Holo-ACP synthase from a Symploca cyanobacterium poses a mixed chemical problem: at this site, aromatic and aliphatic side chains lie among lysines, glutamates and polar loops. A binder has to cover the greasy surface without burying charges that lack partners. All structures and binding effects described here are computed predictions, not measurements.

Target sequence: MPISRALPNQILIGYDIQSIKELQSKSALLSSPNFFSEYERNYCLKKKEPTASFAGILCVKEAFIKAISGISGIPYFTFSDFEVRHSYNGRPKVLLKGHISQWCEARAIDIDVSISHSGGFAAATVLLYIKGNVCEKGKLCEE

Starting nanobody: QVQLQESGGGLVQAGGSLRLSCAASGNISSFFSMGWYRQAPGKEREFVAAIFRSGITNYADSVKGRFTISRDNAKNTVYLQMNSLKPEDTAVYYCASDFGEYWGQGTQVTVSS

Here is the predicted structure of the unmutated complex.
């Protein structure tokens, strides 16, 4: 008998800041498939300051790790398993891949992100919205 | 050019403990992650534990509660404390940085029953 308590919605937040100069000294990482997808690389290399764009994307990935800290059962992932994409107006969003995608879907986790740059740094915030349990036809599961 | 060197492997009886060390030639606080992987004969290398730049840790289910990853930035060293060892923990243990961008040469851990 699968009976579970209805859980409230949760919001978890992660934040990160990254020195652009520090990332410049690690140019090998910018081409690493473990850090950046081909889409992310192509996007960043078209920008006026490519390393700044890479730093913003990296901040999202680090902020995500912070946001999920404390949640059990996190699978192994690399940074390329969540791909930051930009709309035509520059607004970022995250596409998840691999086991981390399945893990988030199983928990009804929605992700939103924001990126900013200033003074030689990039920063990002990741917000996770976790919906409470809902059983068949909108009926909440009771304890 | 990052060089990683594991140490602390050996033979131990089931239920015993070992602590592995991974010394890095570079500043480990500059890595986004440090991790331990293991490979048993005839099997694929598998994830064991990771510690991220933020200090957050992640563990494979098979070792959670028994193994602890930690780091000492001043010594440029990452540790894996392995408690309550089982024969199935027998493997070569590898240190890796940044999701496997750099690998150590490995250290053998053998757990006898």
């Amino acid at each position: 008998m699968p009976i579970s308590r209805a859980l409230p919605n949760q919001i978890l937040i992660g934040y990160d800041i990254q020195s652009i100069k520090e990332l410049q000294s690690k140019s090998a990482l910018l081409s690493s498939p473990n850090f950046f997808s081909e889409y992310e690389r192509n996007y960043c290399l078209k920008k006026k300051e490519p390393t700044a764009s890479f730093a913003g994307i990296l901040c999202v990935k680090e902020a995500f790790i912070k946001a999920i800290s404390g949640i059990s059962g996190i699978p192994y992932f690399t940074f390329s398993d969540f791909e930051v994409r930009h709309s035509y107006n520059g607004r970022p969003k995250v596409l998840l891949k691999g086991h981390i995608s399945q893990w988030c879907e199983a928990r009804a986790i929605d992700i939103d992100v924001s990126i900013s740059h200033s003074g030689g740094f990039a920063a990002a915030t990741v917000l996770l919205y976790i919906k409470g349990n809902v059983c068949e036809k909108g009926k909440l599961c009771e304890e | 050019q990052v060089q990683l060197q594991e140490s602390g492997g050996g033979l131990v009886q089931a239920g015993g403990s070992l602590r592995l060390s991974c010394a890095a030639s570079g500043n480990i606080s500059s890595f986004f992650s440090m991790g331990w992987y293991r490979q048993a004969p005839g099997k694929e290398r598998e994830f064991v534990a990771a510690i991220f730049r933020s200090g957050i840790t992640n563990y494979a289910d098979s070792v959670k509660g028994r193994f602890t990853i930690s780091r000492d930035n001043a010594k440029n060293t990452v540790y894996l404390q392995m408690n309550s060892l089982k024969p199935e923990d027998t493997a070569v243990y590898y240190c890796a940085s940044d999701f496997g961008e750099y690998w150590g040469q490995g250290t053998q851990v053998t757990v006898s029953s």

Numbering is sequential along each chain, not by an antibody scheme. Each step makes substitutions in the parent, the best binder so far, and is compared with it.

## Step 1

What does F32V, in the binder's CDR1, do? It ranks far worse. The phenylalanine lies against target L29, F35, L58, E62 and F79, whereas valine reaches only F35 and F79. Binder S30 also loses its backbone hydrogen bond to target K26. Valine is probably too short to fill this pocket.

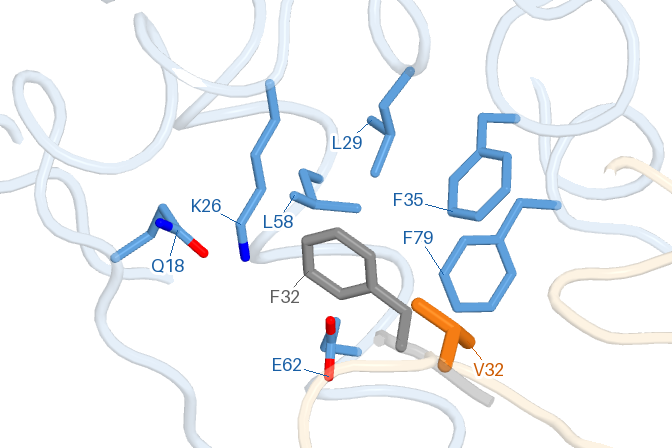
F32V near target L29, F35, L58 and F79, with the old side chain gray, the new one orange and target residues blue. Only one of the repeated predictions is pictured each time, with dashes for its possible hydrogen bonds; the text follows the consensus of the predictions, so the two can differ.

## Step 2

How does R53Y in CDR2 fare? It is predicted to be very harmful. Arginine hydrogen-bonds to target Q18 and forms a salt bridge with E22, despite the like charge of K26 nearby. The tyrosine variant has no reliable modelled placement, so the lost charge pairing is only a possible cause.

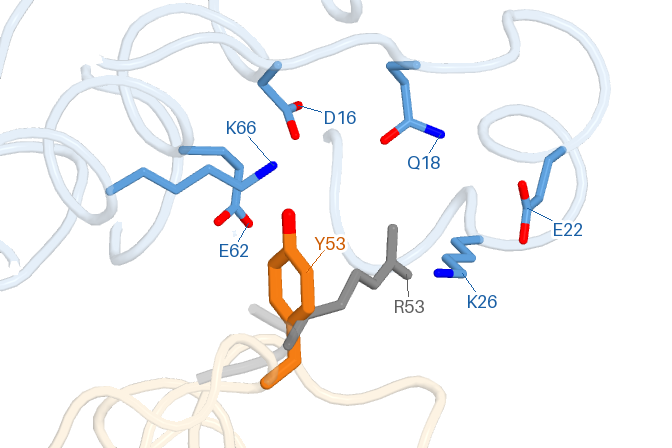
R53Y with target Q18, E22, K26 and E62.

## Step 3

What follows from I56V in CDR2? The design ranks better and becomes the parent. Isoleucine touches target K66 and S69, while valine touches I65 and S69. The shorter branch may sit more comfortably against this helix, with a nonpolar neighbor in place of a lysine.

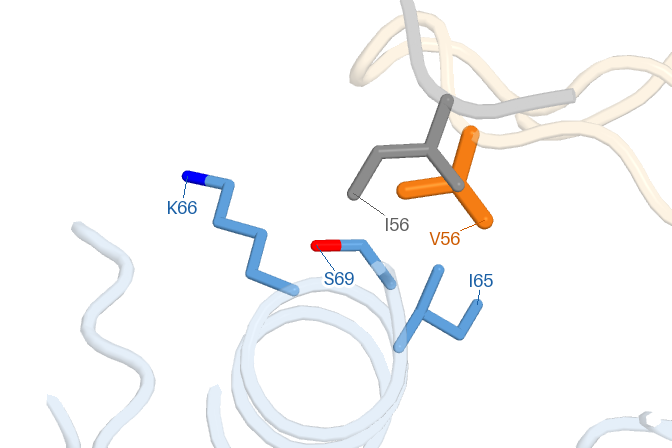
I56V with target I65, K66 and S69.

## Step 4

How does F99I in CDR3 compare? Predicted binding is much weaker. Isoleucine keeps the backbone hydrogen bond to target N34 and still meets F35, T78 and F79, but no longer packs against N34 or F77. Binder F32 and N58 also lose contacts, although F52 gains target F79. A broad ring seems to suit this aromatic patch better than a branched chain.

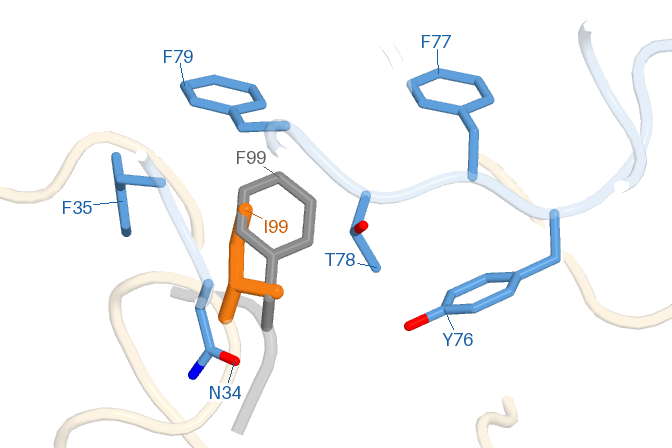
F99I with target N34, F35, F77, T78 and F79.

## Step 5

What happens with S30N and F32Y in CDR1, plus S54A in CDR2? The ranking holds about level, and the parent stays. Tyrosine keeps the phenylalanine's contacts and adds a hydrogen bond to target Q18. N30 loses the backbone bond to target K26, while A54 rests on K66 as serine does. Gain and loss may cancel, or both may be small.

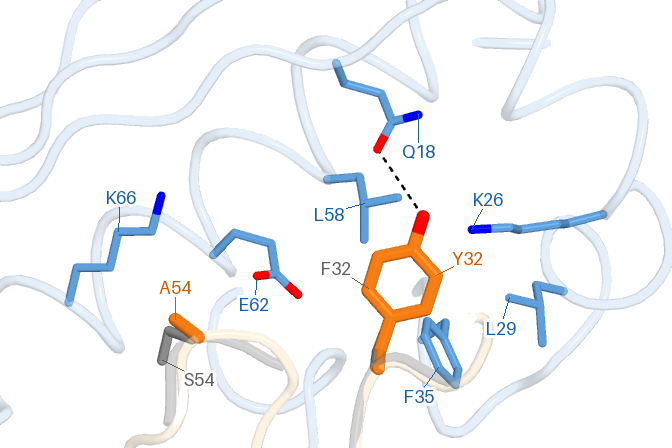
F32Y and S54A with target Q18, L29, F35 and K66.

## Step 6

What does F32Y do alone? It is predicted to be harmless, with no clear gain, and is not kept. The ring fills the same pocket and its hydroxyl bonds to target Q18. That bond may only repay the cost of taking the hydroxyl out of water.

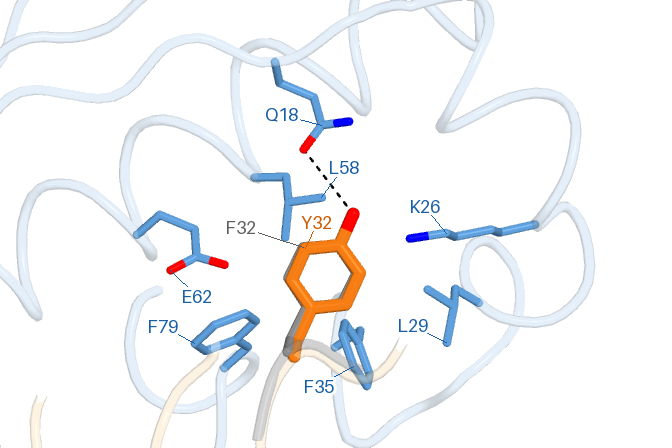
F32Y with target Q18, L29, F35, L58 and F79.

## Step 7

How do F52I in CDR2 and G100E in CDR3 fare together? They rank far below the parent. Binder F52 lies against target I65 and F77, while G100 only grazes N34. The variant cannot be placed with confidence, and either the missing ring or a charged side chain replacing flexible glycine could be responsible.

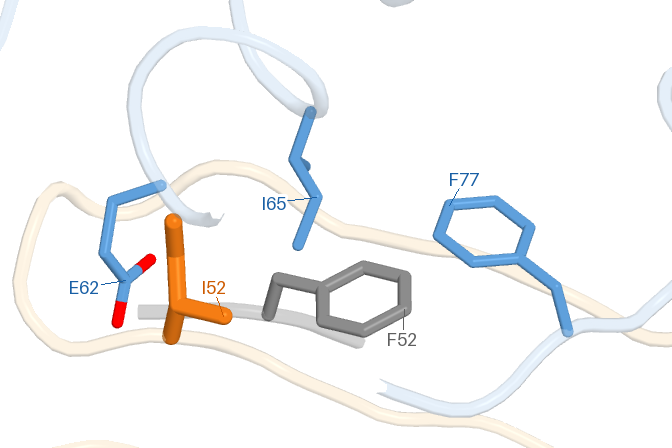
F52I with target E62, I65 and F77.

## Step 8

What is the effect of S54A alone? Predicted binding is essentially unchanged, so the parent stands. Both side chains rest against target K66, suggesting that the serine hydroxyl contributes little.

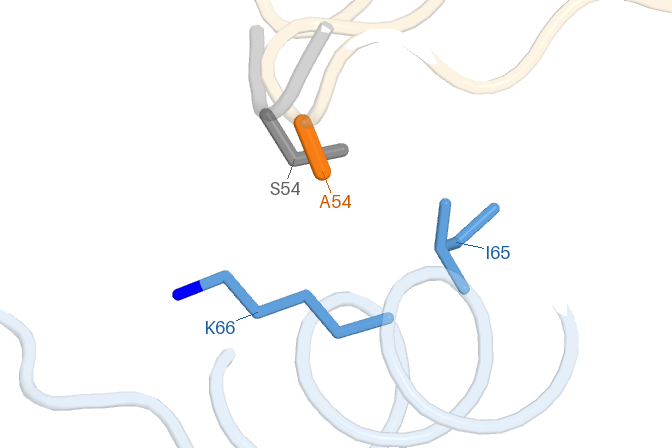
S54A with target I65 and K66.

## Step 9

What about F32P in CDR1 with Y59R in CDR2? The pair is predicted to be strongly harmful. Proline retains target L29 and F35 but loses L58, E62 and F79. Binder residue 59 hardly meets target I74 in either form. An underfilled pocket is the likelier cause, as with valine, though the substitutions are not separated.

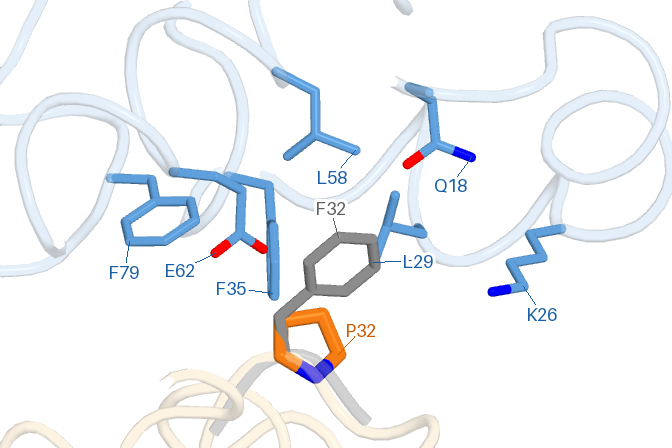
F32P with target L29, F35, L58, E62 and F79.

## Step 10

How does N58L in the binder's CDR2 rank? It comes out about even and is not adopted. Asparagine touches target I74 and hydrogen-bonds to the backbone of P75. Leucine keeps I74 and trades the bond for contact with F77, apparently a fair exchange.

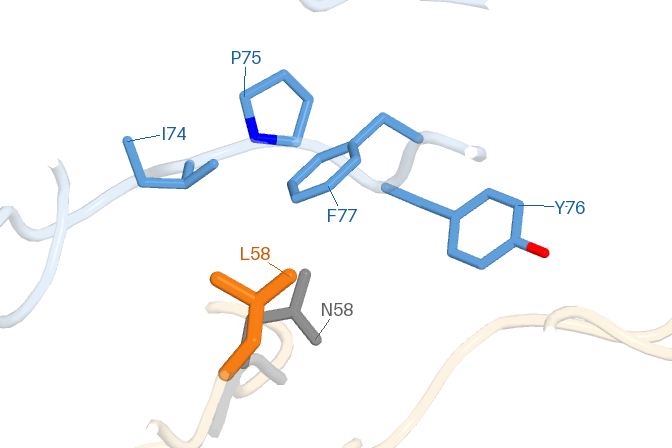
N58L with target I74, P75, Y76 and F77.

## Step 11

What comes of D98M and F99N in CDR3? The design ranks much worse. It docks differently, with binder residue 98 moving from target F35 to I65. N99 still touches target N34, F35 and F79, but loses F77 and T78, and its backbone bonds to F79 instead of N34. Either substitution could drive the shift.

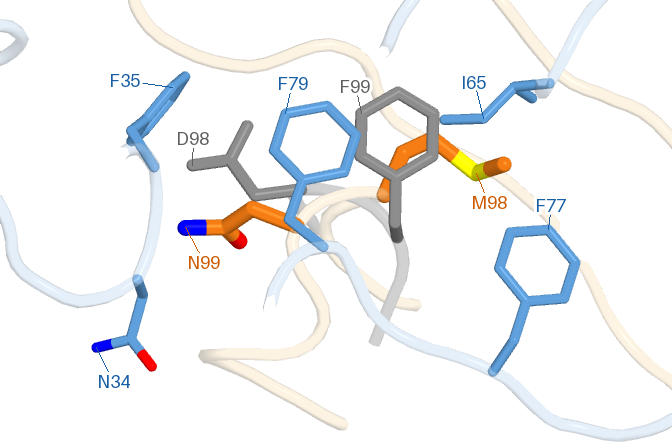
D98M and F99N, with the old binder laid onto the new pose, near target N34, F35, I65 and F79.

## Step 12

What does D98K in CDR3 do? The variant is predicted to bind far more weakly. Aspartate lies against target F35 without a salt bridge, and the lysine variant yields no trustworthy pose. The contacts do not explain this, though a longer, oppositely charged side chain might disturb the loop.

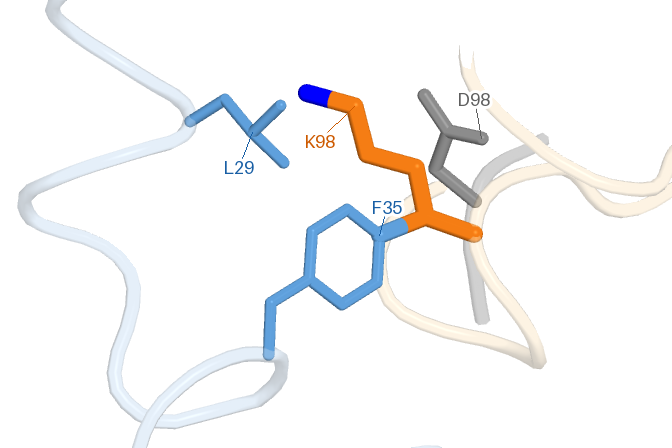
D98K with target L29 and F35.

## Step 13

How does S30A in CDR1 fare alongside R53Y in CDR2? The ranking falls sharply. A30 keeps the backbone bond to target K26. Y53 removes a like charge near K26 but only brushes E62, and binder Y37 gains a hydrogen bond to target Y76. Since R53Y alone is also predicted to be very harmful, it is the likely cause.

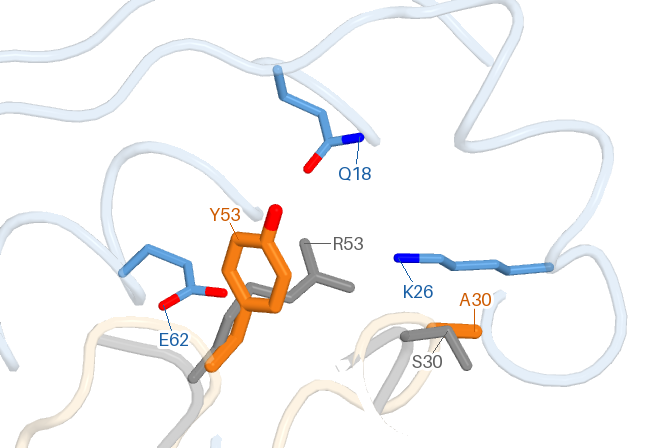
R53Y and S30A with target Q18, K26 and E62.

## Step 14

What happens when F32Y and N58L join E101L in CDR3? This design ranks better and becomes the parent. Binder Y32 again bonds to target Q18, binder L58 meets target I74 and F77, and framework Y37 gains a bond to target Y76. Residue 101 trades hydrogen bonds with target S32 and N34 for packing on A28 and L29.

Covering that nonpolar surface plausibly helps, since the other substitutions are neutral singly. E101L is not tested alone, however, so the gain belongs to the combination.

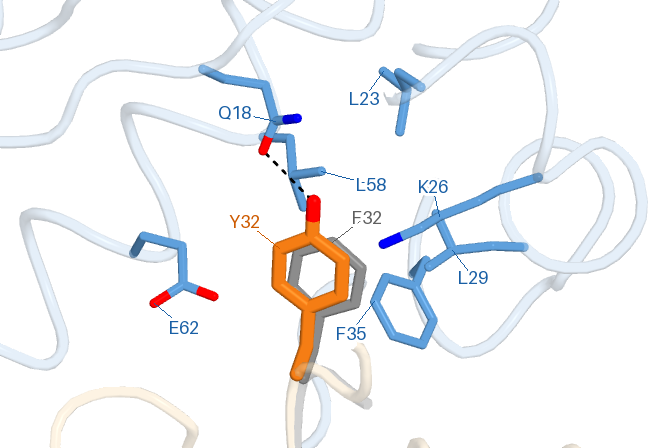
F32Y with target Q18, L29, F35, L58 and E62.

## Step 15

How do S30N in CDR1 and S54A in CDR2 fare on this parent? They make little predicted difference and are not kept. N30 gives up the backbone bond to target K26, and A54 only skims I65 and K66. Neither original contact seems essential.

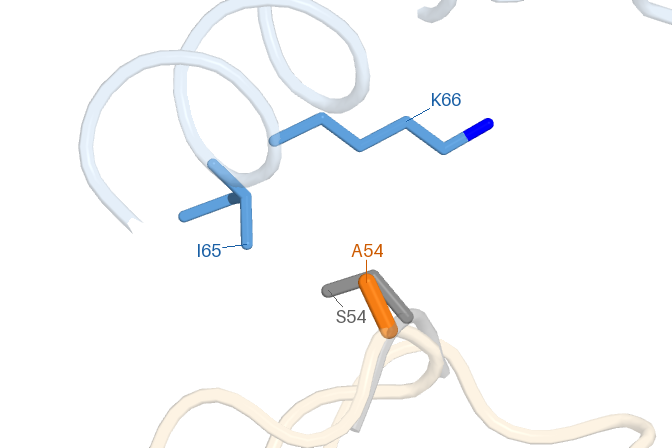
S54A with target I65 and K66.

## Step 16

What about S33I in CDR1 with S54A in CDR2? The pair is predicted to bind more tightly and is carried forward. Binder residue 33 has no lasting target contact before or after, and A54 stays against target K66. Elsewhere, binder L58 gains target Y76 and binder L101 gains target S32. With S54A neutral earlier, I33 may help indirectly by shaping the binder, but no variant isolates it.

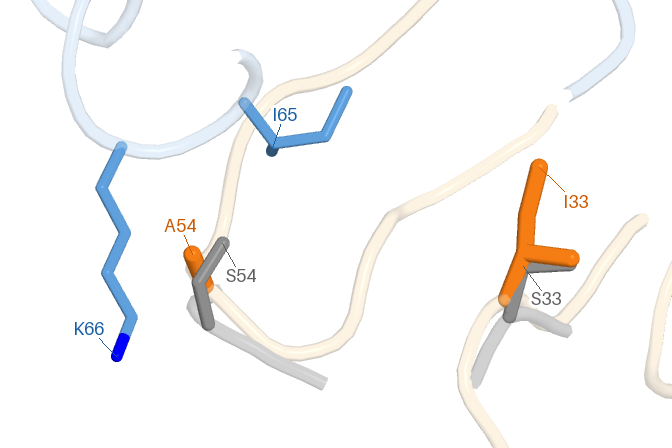
S54A and S33I with target I65 and K66.

## The resulting design

The best design carries F32Y, S33I, S54A, I56V, N58L and E101L. It ranks far better than the start, and its interface is predicted with confidence.

Final nanobody: QVQLQESGGGLVQAGGSLRLSCAASGNISSFYIMGWYRQAPGKEREFVAAIFRAGVTLYADSVKGRFTISRDNAKNTVYLQMNSLKPEDTAVYYCASDFGLYWGQGTQVTVSS

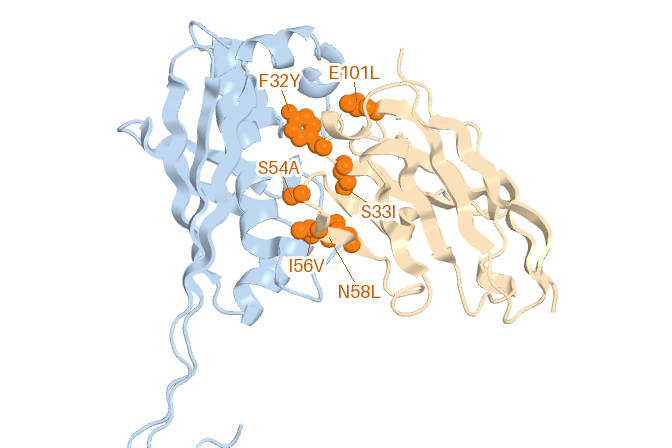
The final complex, with the target pale blue, the binder pale orange and side chains that differ from the start as orange spheres.

The predictions favor aromatic rings against the target's F35 and F79: phenylalanine or tyrosine at binder position 32, and phenylalanine at 99. Binder F52, on target I65, F77 and F79, is worth retaining, though it is never changed alone. Arginine is favored over tyrosine at binder position 53, where it pairs with target E62 in the final model.

Around this core, the predictions favor valine at binder position 56 against target I65 and S69. In combination, they also favor leucine at 101 over target A28 and L29, and isoleucine at 33. Binder position 54 accepts serine or alanine, and 58 accepts asparagine or leucine. The predictions advise against replacing the core rings with smaller side chains, putting tyrosine at 53, or exchanging binder D98 for lysine.